User: The surface to be bound mixes two chemistries: a greasy patch of phenylalanine, valine and alanine lies beside a cluster of acidic side chains, with arginines at the edge. A binder has to fill the first and satisfy the second. The target is a bacterial nucleotidyltransferase domain-containing protein, and the binder is a nanobody, numbered sequentially along its chain.
Target: MNSWMQRLVDGARKILPEGYGLYLFGSRAAGGGADSDYDLGVDGPVPLPAGVMTRLEEMGDALPTLAKLDWVDLRRVQAGFREACLRGAVRLG
Starting nanobody, the first baseline: QVQLQESGGGLVQPGGSLRLSCAASGSVSSIKFMGWYRQPPGKQREWVATISRNDVTYYADSVKGRFAISRDNAKNTVYLQMNDLKPEDTAVYYCNALSSGGESWGQGTQVTVSS

A model of the two together, with the target as the first chain:
Amino acid sequence: MNSWMQRLVDGARKILPEGYGLYLFGSRAAGGGADSDYDLGVDGPVPLPAGVMTRLEEMGDALPTLAKLDWVDLRRVQAGFREACLRGAVRLG
Amino acid sequence: QVQLQESGGGLVQPGGSLRLSCAASGSVSSIKFMGWYRQPPGKQREWVATISRNDVTYYADSVKGRFAISRDNAKNTVYLQMNDLKPEDTAVYYCNALSSGGESWGQGTQVTVSS
Repeated sequence: MNSWMQRLVDGARKILPEGYGLYLFGSRAAGGGADSDYDLGVDGPVPLPAGVMTRLEEMGDALPTLAKLDWVDLRRVQAGFREACLRGAVRLG
Repeated sequence: QVQLQESGGGLVQPGGSLRLSCAASGSVSSIKFMGWYRQPPGKQREWVATISRNDVTYYADSVKGRFAISRDNAKNTVYLQMNDLKPEDTAVYYCNALSSGGESWGQGTQVTVSS
């Protein structure tokens, strides 16, 4: 795990409510190229409270990287897509 | 806001092919994922396929190897190529876009697979 990703995980841990996990999915989770975007999923017992996703996005935007981060709350997408995302995902925190 | 317009539905025989199109307009730069869902007669809407901003594709197990999702960024259009169609693929197919502001849905297009 590179240094800016450790900051991402540490920052997300401070922002996410208890019981939520952070996951990397998509091409980066499947071993995709270094220039691929990062698809970041958060998954917990219910959809995130208001404002939490904005805080995660702002924290991610402040990281020392040019990588593009696409955040998704996996409890706000339909269950089939959520399951597909999680099946290949790497849990980060 | 994102608006979605589907086209390409119709009647086809088993084993046949159709290509669905979904044109996006409005705040298209905010779209993170686009995809297709379907509602078979008498059943709940189910996920079919999704494509990410960087062209990573995801498929439901029931359509893997038969359906292909793709995107034409110049036209802000997503396609669903459906091959080897089966009667169980009969459904209303809906286009979906997931953006920062939430989900947007098209009106749906009917696909009927019948001999």
How does it sit there?

Model: In the model, binder F33 (CDR1) packs on target F25, V72 and F81, and Y58 (CDR2) on F25, G26 and F81. Around them, K32 pairs with target E57 and R53 with D70, while framework D61 pairs with R87. CDR3 adds little. Structures and binding effects alike come from a structure prediction model's scoring of the interface, not from measurement.

User: Trial 1 combines F33W, N54R and Y58M, all in CDR1 and CDR2. Tag the variant: better, worse or tie?

Model: Predicted tag: worse, by a wide margin. F33 and Y58 fill the greasy patch, and N54 rests on target D37. The model finds no reliable placement for the variant, so its contacts can't explain the drop or divide the blame. The baseline stays.

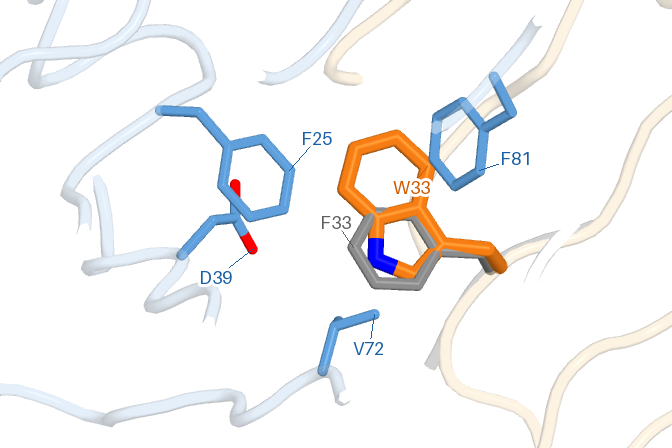
Trial 1's F33W, with the old side chain in gray, the new one in orange and target F25, D39, V72 and F81 in blue. These views use one predicted model apiece and draw its polar contacts as dashes; the text follows the consensus of the predictions, so the two can differ.

User: Trial 2 is Y58F, which removes a hydroxyl, with L98D and E103R in CDR3. Can I order it without worrying about losing binding?

Model: No, binding is predicted to drop sharply. Y58 hydrogen-bonds to target D39 as well as packing, and phenylalanine can't make that side-chain bond. L98 lies near V72 and V77, where a charged aspartate would probably suit poorly. Again the modelled placement is too uncertain to separate the three mutations. The baseline is unchanged.

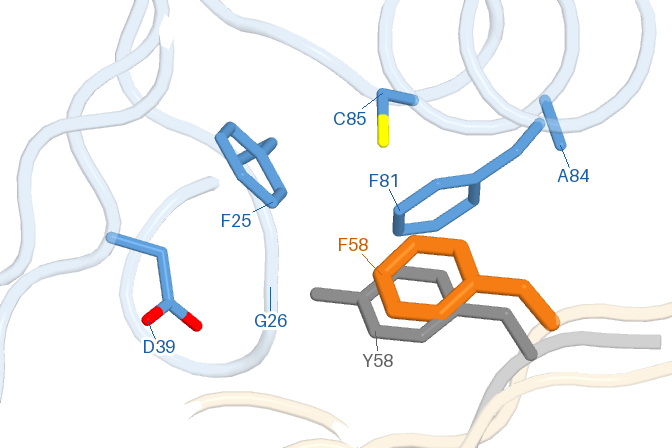
Trial 2's Y58F beside target F25, G26, D39, F81, A84 and C85.

User: Trial 3 joins F33W, R53H and L98V. Does it favour or disfavour binding?

Model: It strongly disfavours binding, by prediction. R53 starts out in a salt bridge with target D70, and histidine is a less dependable positive charge. That may contribute, but the complex isn't confidently modelled and the mutations came together. The baseline stays.

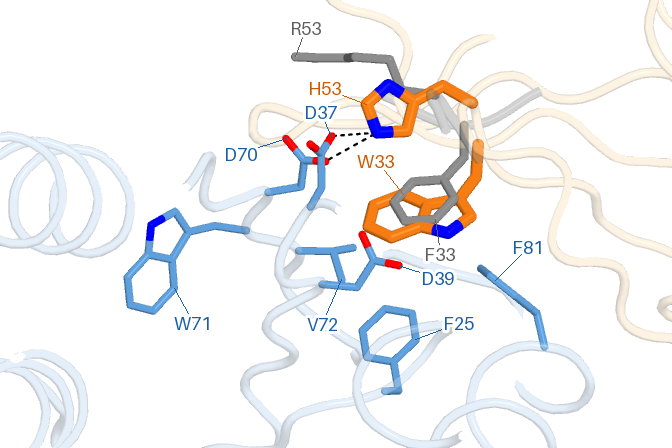
Trial 3's F33W and R53H beside target F25, D37, D39, D70, W71, V72 and F81.

User: Trial 4 pairs F33Y, which adds a hydroxyl to the ring, with V56T in CDR2. Is the effect on affinity enhancing, neutral or detrimental?

Model: Enhancing, the model predicts. Y33 keeps the packing on target F25, V72 and F81 and gains a hydrogen bond to D39. T56 gives up V56's packing on G26 and S27, while nearby N54 trades its contact with D37 for a hydrogen bond to S27. A ring with a polar tip plausibly suits a greasy patch beside an acid, though V56T isn't tested apart. This variant becomes the baseline.

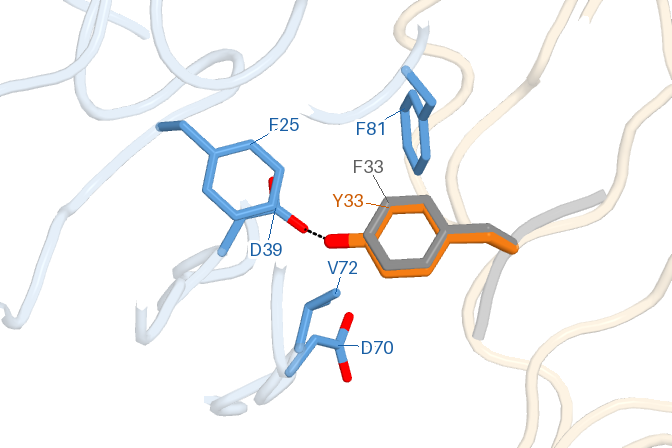
Trial 4's F33Y beside target F25, D39, D70, V72 and F81.

User: Trial 5 takes that baseline and makes Y33S and L98R. Which tag: better, worse or tie?

Model: Worse, and by a large predicted margin. Serine has no ring to cover target F25, V72 and F81, and arginine brings charge towards V72 and V77. Either could hurt, but the model can't place this variant reliably. The trial 4 design remains the baseline.

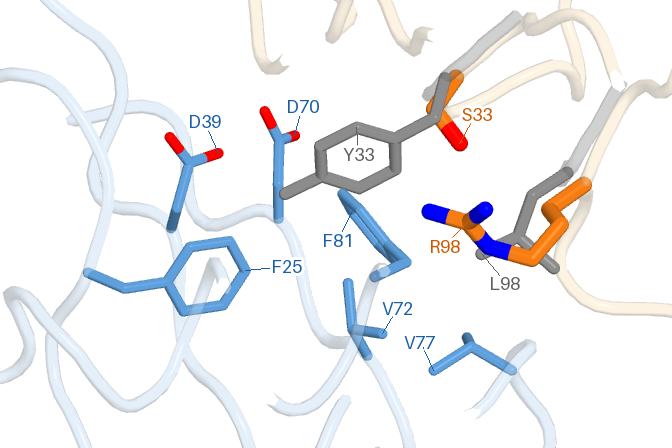
Trial 5's Y33S and L98R beside target F25, D39, D70, V72, V77 and F81.

User: Trial 6 makes N54G in CDR2 and E103R in CDR3. Safe to order without losing binding?

Model: No, binding is expected to drop. N54's hydrogen bond to target S27 goes, and G54 offers only its backbone, which bonds to D37. R103 gains a hydrogen bond to the backbone of R76, yet it also sets a positive charge near that arginine. Which mutation costs more is unresolved. The baseline holds.

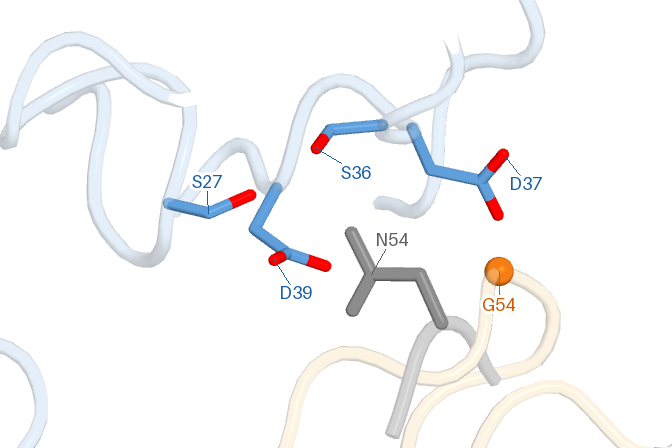
Trial 6's N54G beside target S27, S36, D37 and D39.

User: Trial 7 changes three CDR2 residues: T50V, R53T and Y58Q. Does it favour binding?

Model: It disfavours binding strongly in the prediction. R53T removes the charge that pairs with target D70, and Y58Q removes an aromatic ring from F81 and A84. Those losses are plausible causes, but without a confident placement they remain guesses. The baseline is unchanged.

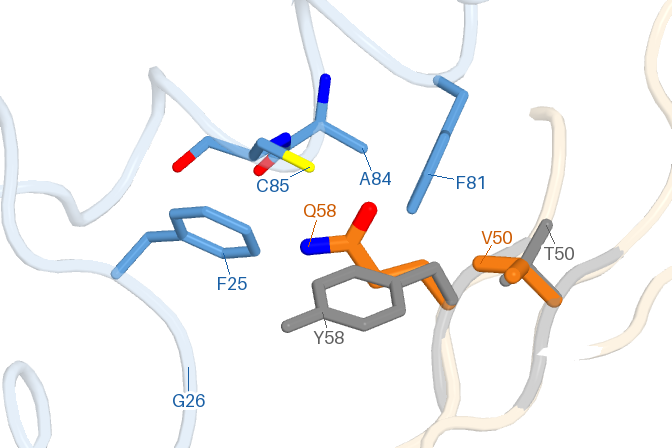
Trial 7's Y58Q and T50V, laid onto the earlier design's pose, beside target F25, G26, F81, A84 and C85.

User: Trial 8 is a single mutation, Y58W. How would you classify its effect on affinity?

Model: Enhancing, by prediction. Y58 packs on target F81 and A84 in this baseline; W58 covers those two plus F25 and G26. Y33 loses its contact with F81, but the larger aromatic surface probably more than compensates. Nothing else changed, so the gain belongs to Y58W, and this is the new baseline.

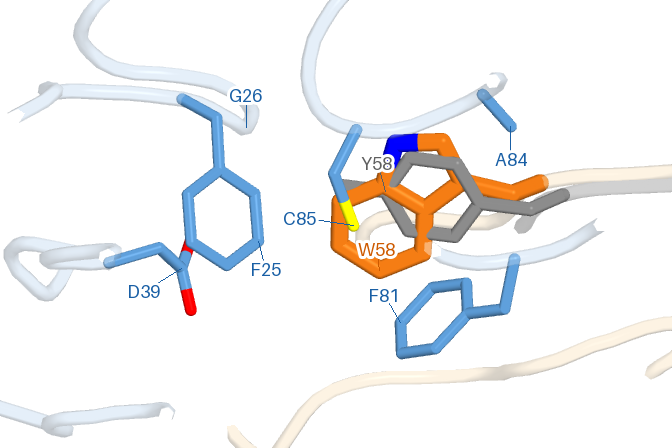
Trial 8's Y58W beside target F25, G26, D39, F81, A84 and C85.

User: Trial 9 adds S52N in CDR2 and L98M in CDR3. Better, worse or tie?

Model: Predicted better. S52 hardly meets target D39, whereas N52 hydrogen-bonds to it. M98 packs on V77, which L98 only grazed. N54 also shifts, from its bond with S27 to packing on S36 and a hydrogen bond to the backbone of D37. A polar group by the acid and a greasy one by the valine both make sense, but their shares are unknown. The baseline moves here.

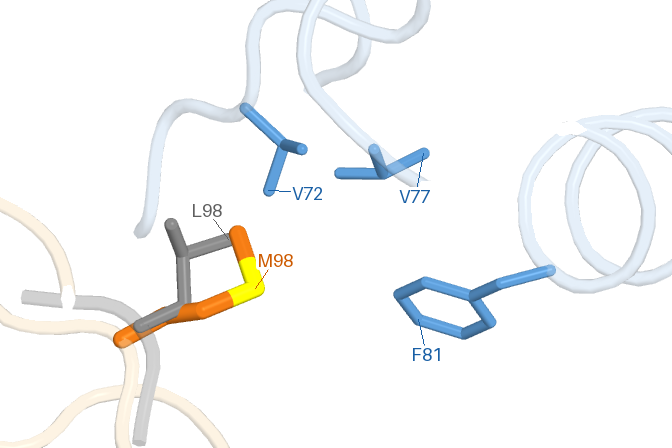
Trial 9's L98M beside target V72, V77 and F81.

User: Trial 10 makes K32A in CDR1, with G101H and E103Q in CDR3. K32 pairs with E57, so can I order this without losing binding?

Model: Yes, binding is predicted to improve. A32 loses the salt bridge to target E57 and the hydrogen bond to the backbone of W71, keeping only packing on D70. But H101 packs on M53, T54 and E57 and hydrogen-bonds to E57, and Q103 bonds to the backbone of R76. H101 may thus take over K32's role at E57, though the mutations aren't separated. This becomes the baseline.

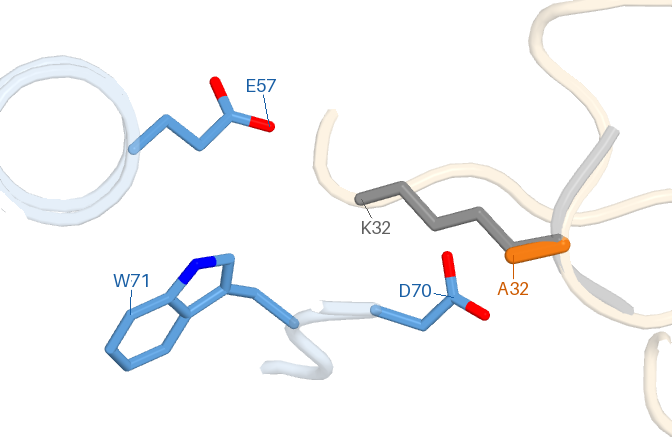
Trial 10's K32A beside target E57, D70 and W71.

User: Trial 11 tries Y33N and T50V. Does the pair favour or disfavour binding?

Model: It disfavours binding, with a large predicted loss. N33 only grazes target V72 and F81 and drops the hydrogen bond to D39, while V50 still packs on F81 as T50 did. The missing ring at 33 is the likelier cause, but D61's salt bridge with R87 disappears too. The baseline stays.

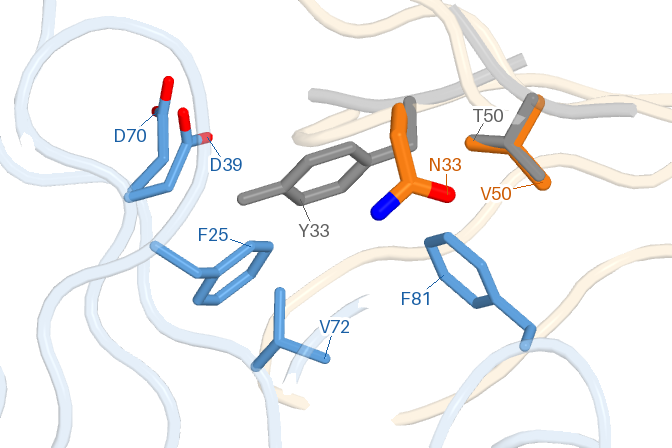
Trial 11's Y33N and T50V beside target F25, D39, D70, V72 and F81.

User: Trial 12 puts a positive charge among the acids with N52R, alongside T50I. Enhancing, neutral or detrimental?

Model: Strongly detrimental, the model predicts. On paper R52 looks excellent, with salt bridges to target D37, D39 and D70, and I50 still packs on F81. Meanwhile Y33 loses its packing on F25 and D39. That disturbance may matter, but the contacts don't account for so large a fall. The baseline is kept.

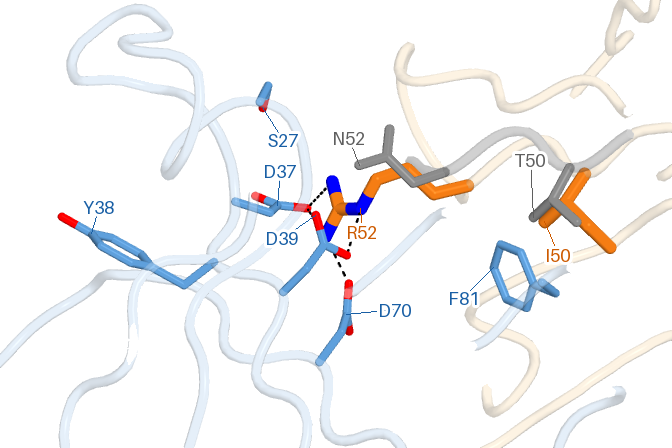
Trial 12's N52R and T50I beside target S27, D37, Y38, D39, D70 and F81.

User: Trial 13 is Q103R alone. What tag does it get?

Model: Worse, by a wide predicted margin. R103 makes the same hydrogen bond to the backbone of target R76 that Q103 made, so the listed contacts show no loss. Its positive charge close to R76 is a possible reason. The baseline stays.

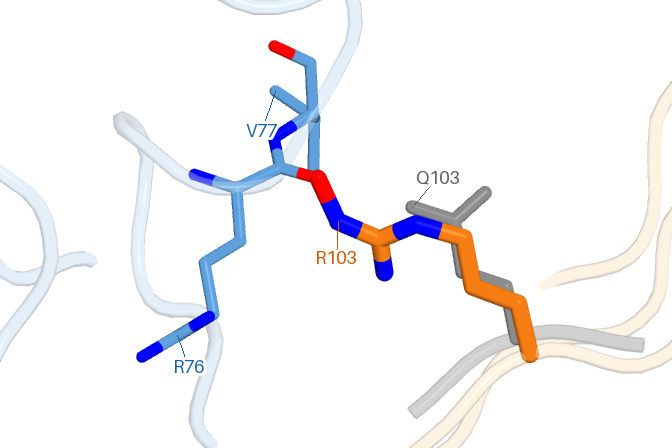
Trial 13's Q103R beside target R76 and V77.

User: Trial 14 combines A32E and H101Y. Could I order it without losing binding?

Model: No, a drop is predicted. The nanobody settles in a different pose: E32 packs on target P49, and Y101 only brushes R55, where H101 had held M53, T54 and E57. With the whole pose moved, neither mutation can be singled out. The baseline is unchanged.

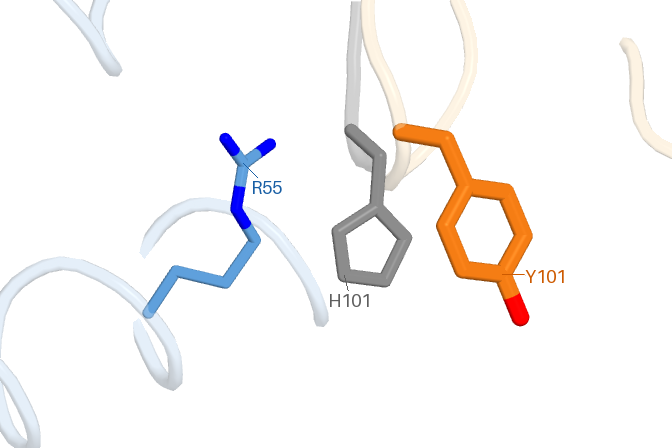
Trial 14's H101Y beside target R55, with the old binder laid onto the new pose.

User: Trial 15 groups N52D with M98V and S100N in CDR3. Favourable or not?

Model: It disfavours binding, strongly by prediction. D52 puts a negative charge near target D39, where N52 had a hydrogen bond. The shorter V98 barely reaches V72 and leaves V77, and N100 keeps S100's bond to E57 but not its packing on M53 and W71. Like charges at 52 are a plausible part of the loss, not a proven one. The baseline stays.

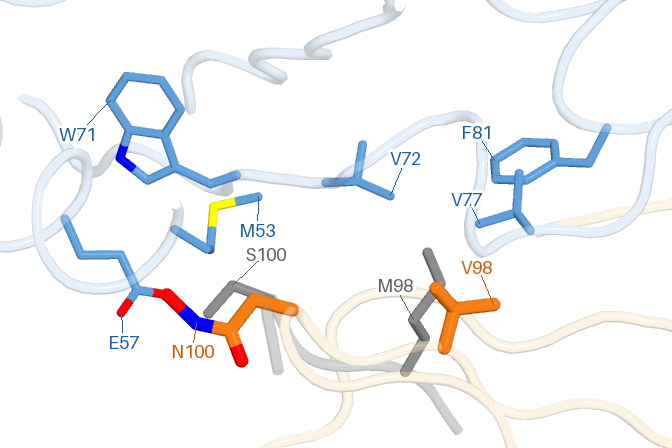
Trial 15's S100N and M98V beside target M53, E57, W71, V72, V77 and F81.

User: Trial 16 makes Y33F, N54G and W58F. How do you classify it?

Model: Detrimental, by prediction. F33 still packs well but loses the hydrogen bond to target D39. G54 hardly meets D37, and F58 no longer reaches A84. Each site gives something up, perhaps explaining the drop jointly. The baseline holds.

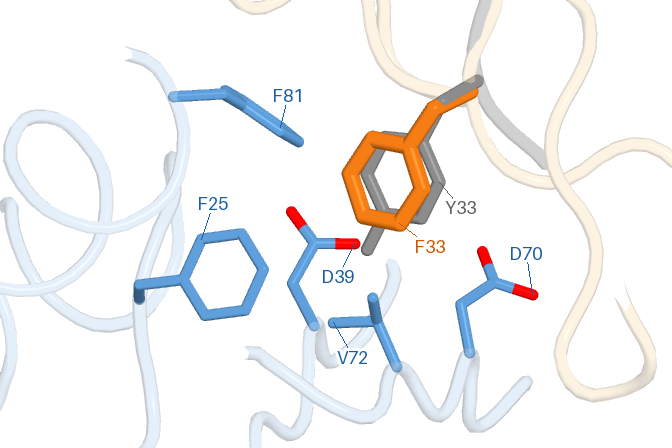
Trial 16's Y33F beside target F25, D39, D70, V72 and F81.

User: Trial 17 tests N52K by itself. Better, worse or tie?

Model: Predicted worse. K52 forms salt bridges with target D37, D39 and D70, but N54 loses its contacts with S36 and D37. The new charge pairs apparently don't repay that disruption. The baseline remains.

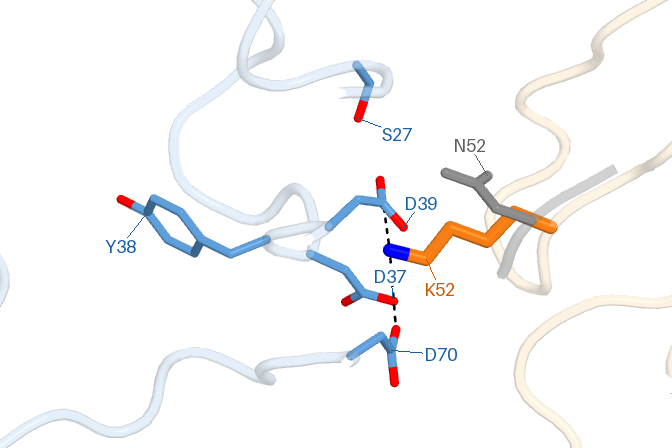
Trial 17's N52K beside target S27, D37, Y38, D39 and D70.

User: Trial 18 is W58L, also alone. Is it safe to order?

Model: No, binding is predicted to fall. L58 packs on target F81 and C85 but leaves F25, G26 and A84, and Y33 loses its packing on D70 and V72. A smaller side chain without a ring probably covers too little here. The baseline stays.

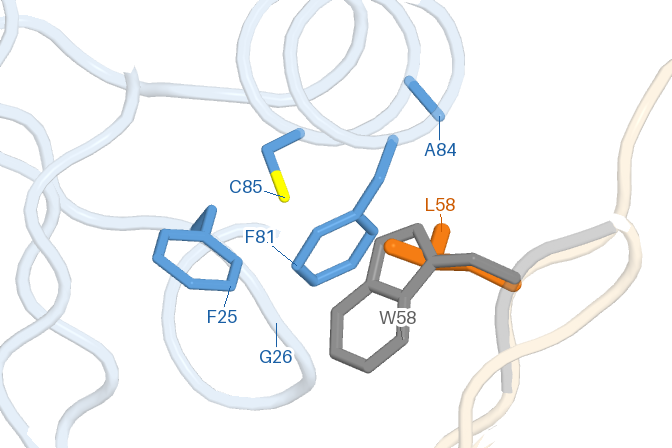
Trial 18's W58L beside target F25, G26, F81, A84 and C85.

User: Which design stands at the end, and what does this target want from a binder?

Model: The trial 10 design is the overall best, predicted to be far better than the start. It carries K32A, F33Y, S52N, V56T, Y58W, L98M, G101H and E103Q.
Final design: QVQLQESGGGLVQPGGSLRLSCAASGSVSSIAYMGWYRQPPGKQREWVATINRNDTTWYADSVKGRFAISRDNAKNTVYLQMNDLKPEDTAVYYCNAMSSHGQSWGQGTQVTVSS

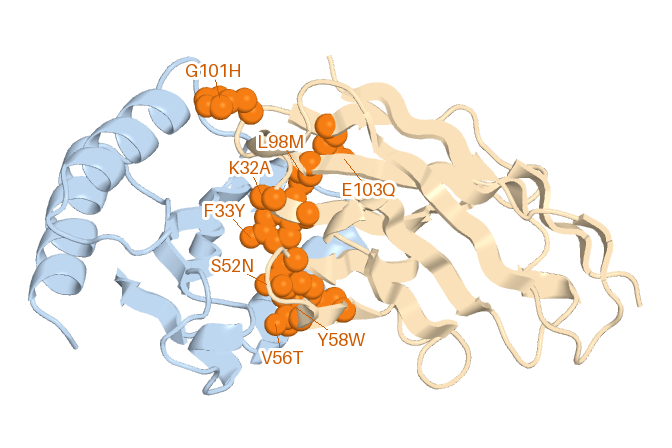
The whole final complex, with the target in pale blue, the binder in pale orange and the side chains that differ from the start as orange spheres.

User: And the lessons, position by position?

Model: The predictions favor a broad aromatic at 58: tryptophan beat both tyrosine and leucine in single-mutation trials. At 33 they favor tyrosine, whose ring covers the greasy patch while its side chain bonds to target D39; tryptophan, serine, asparagine and phenylalanine all sat in losing groups. At 52, a neutral asparagine suits D39. Lysine lost on its own despite its salt bridges, and arginine and aspartate lost in company, so counting charge pairs misleads here.

Keep R53 for target D70 and N54 for the neighbouring loop, though their replacements were never tested alone. Methionine at 98 suits the valines, and H101 and S100 serve M53 and E57, again on evidence from grouped mutations. At 103, choose glutamine and avoid arginine, which lost heavily alone beside R76. T50 is less clear: valine and isoleucine kept its contact with F81, yet appeared only in losing groups. Overall, the predictions favor wide aromatic cover over the greasy patch, neutral polar side chains at 52 and 54, and positive charge by the acids only where it leaves its neighbours in place.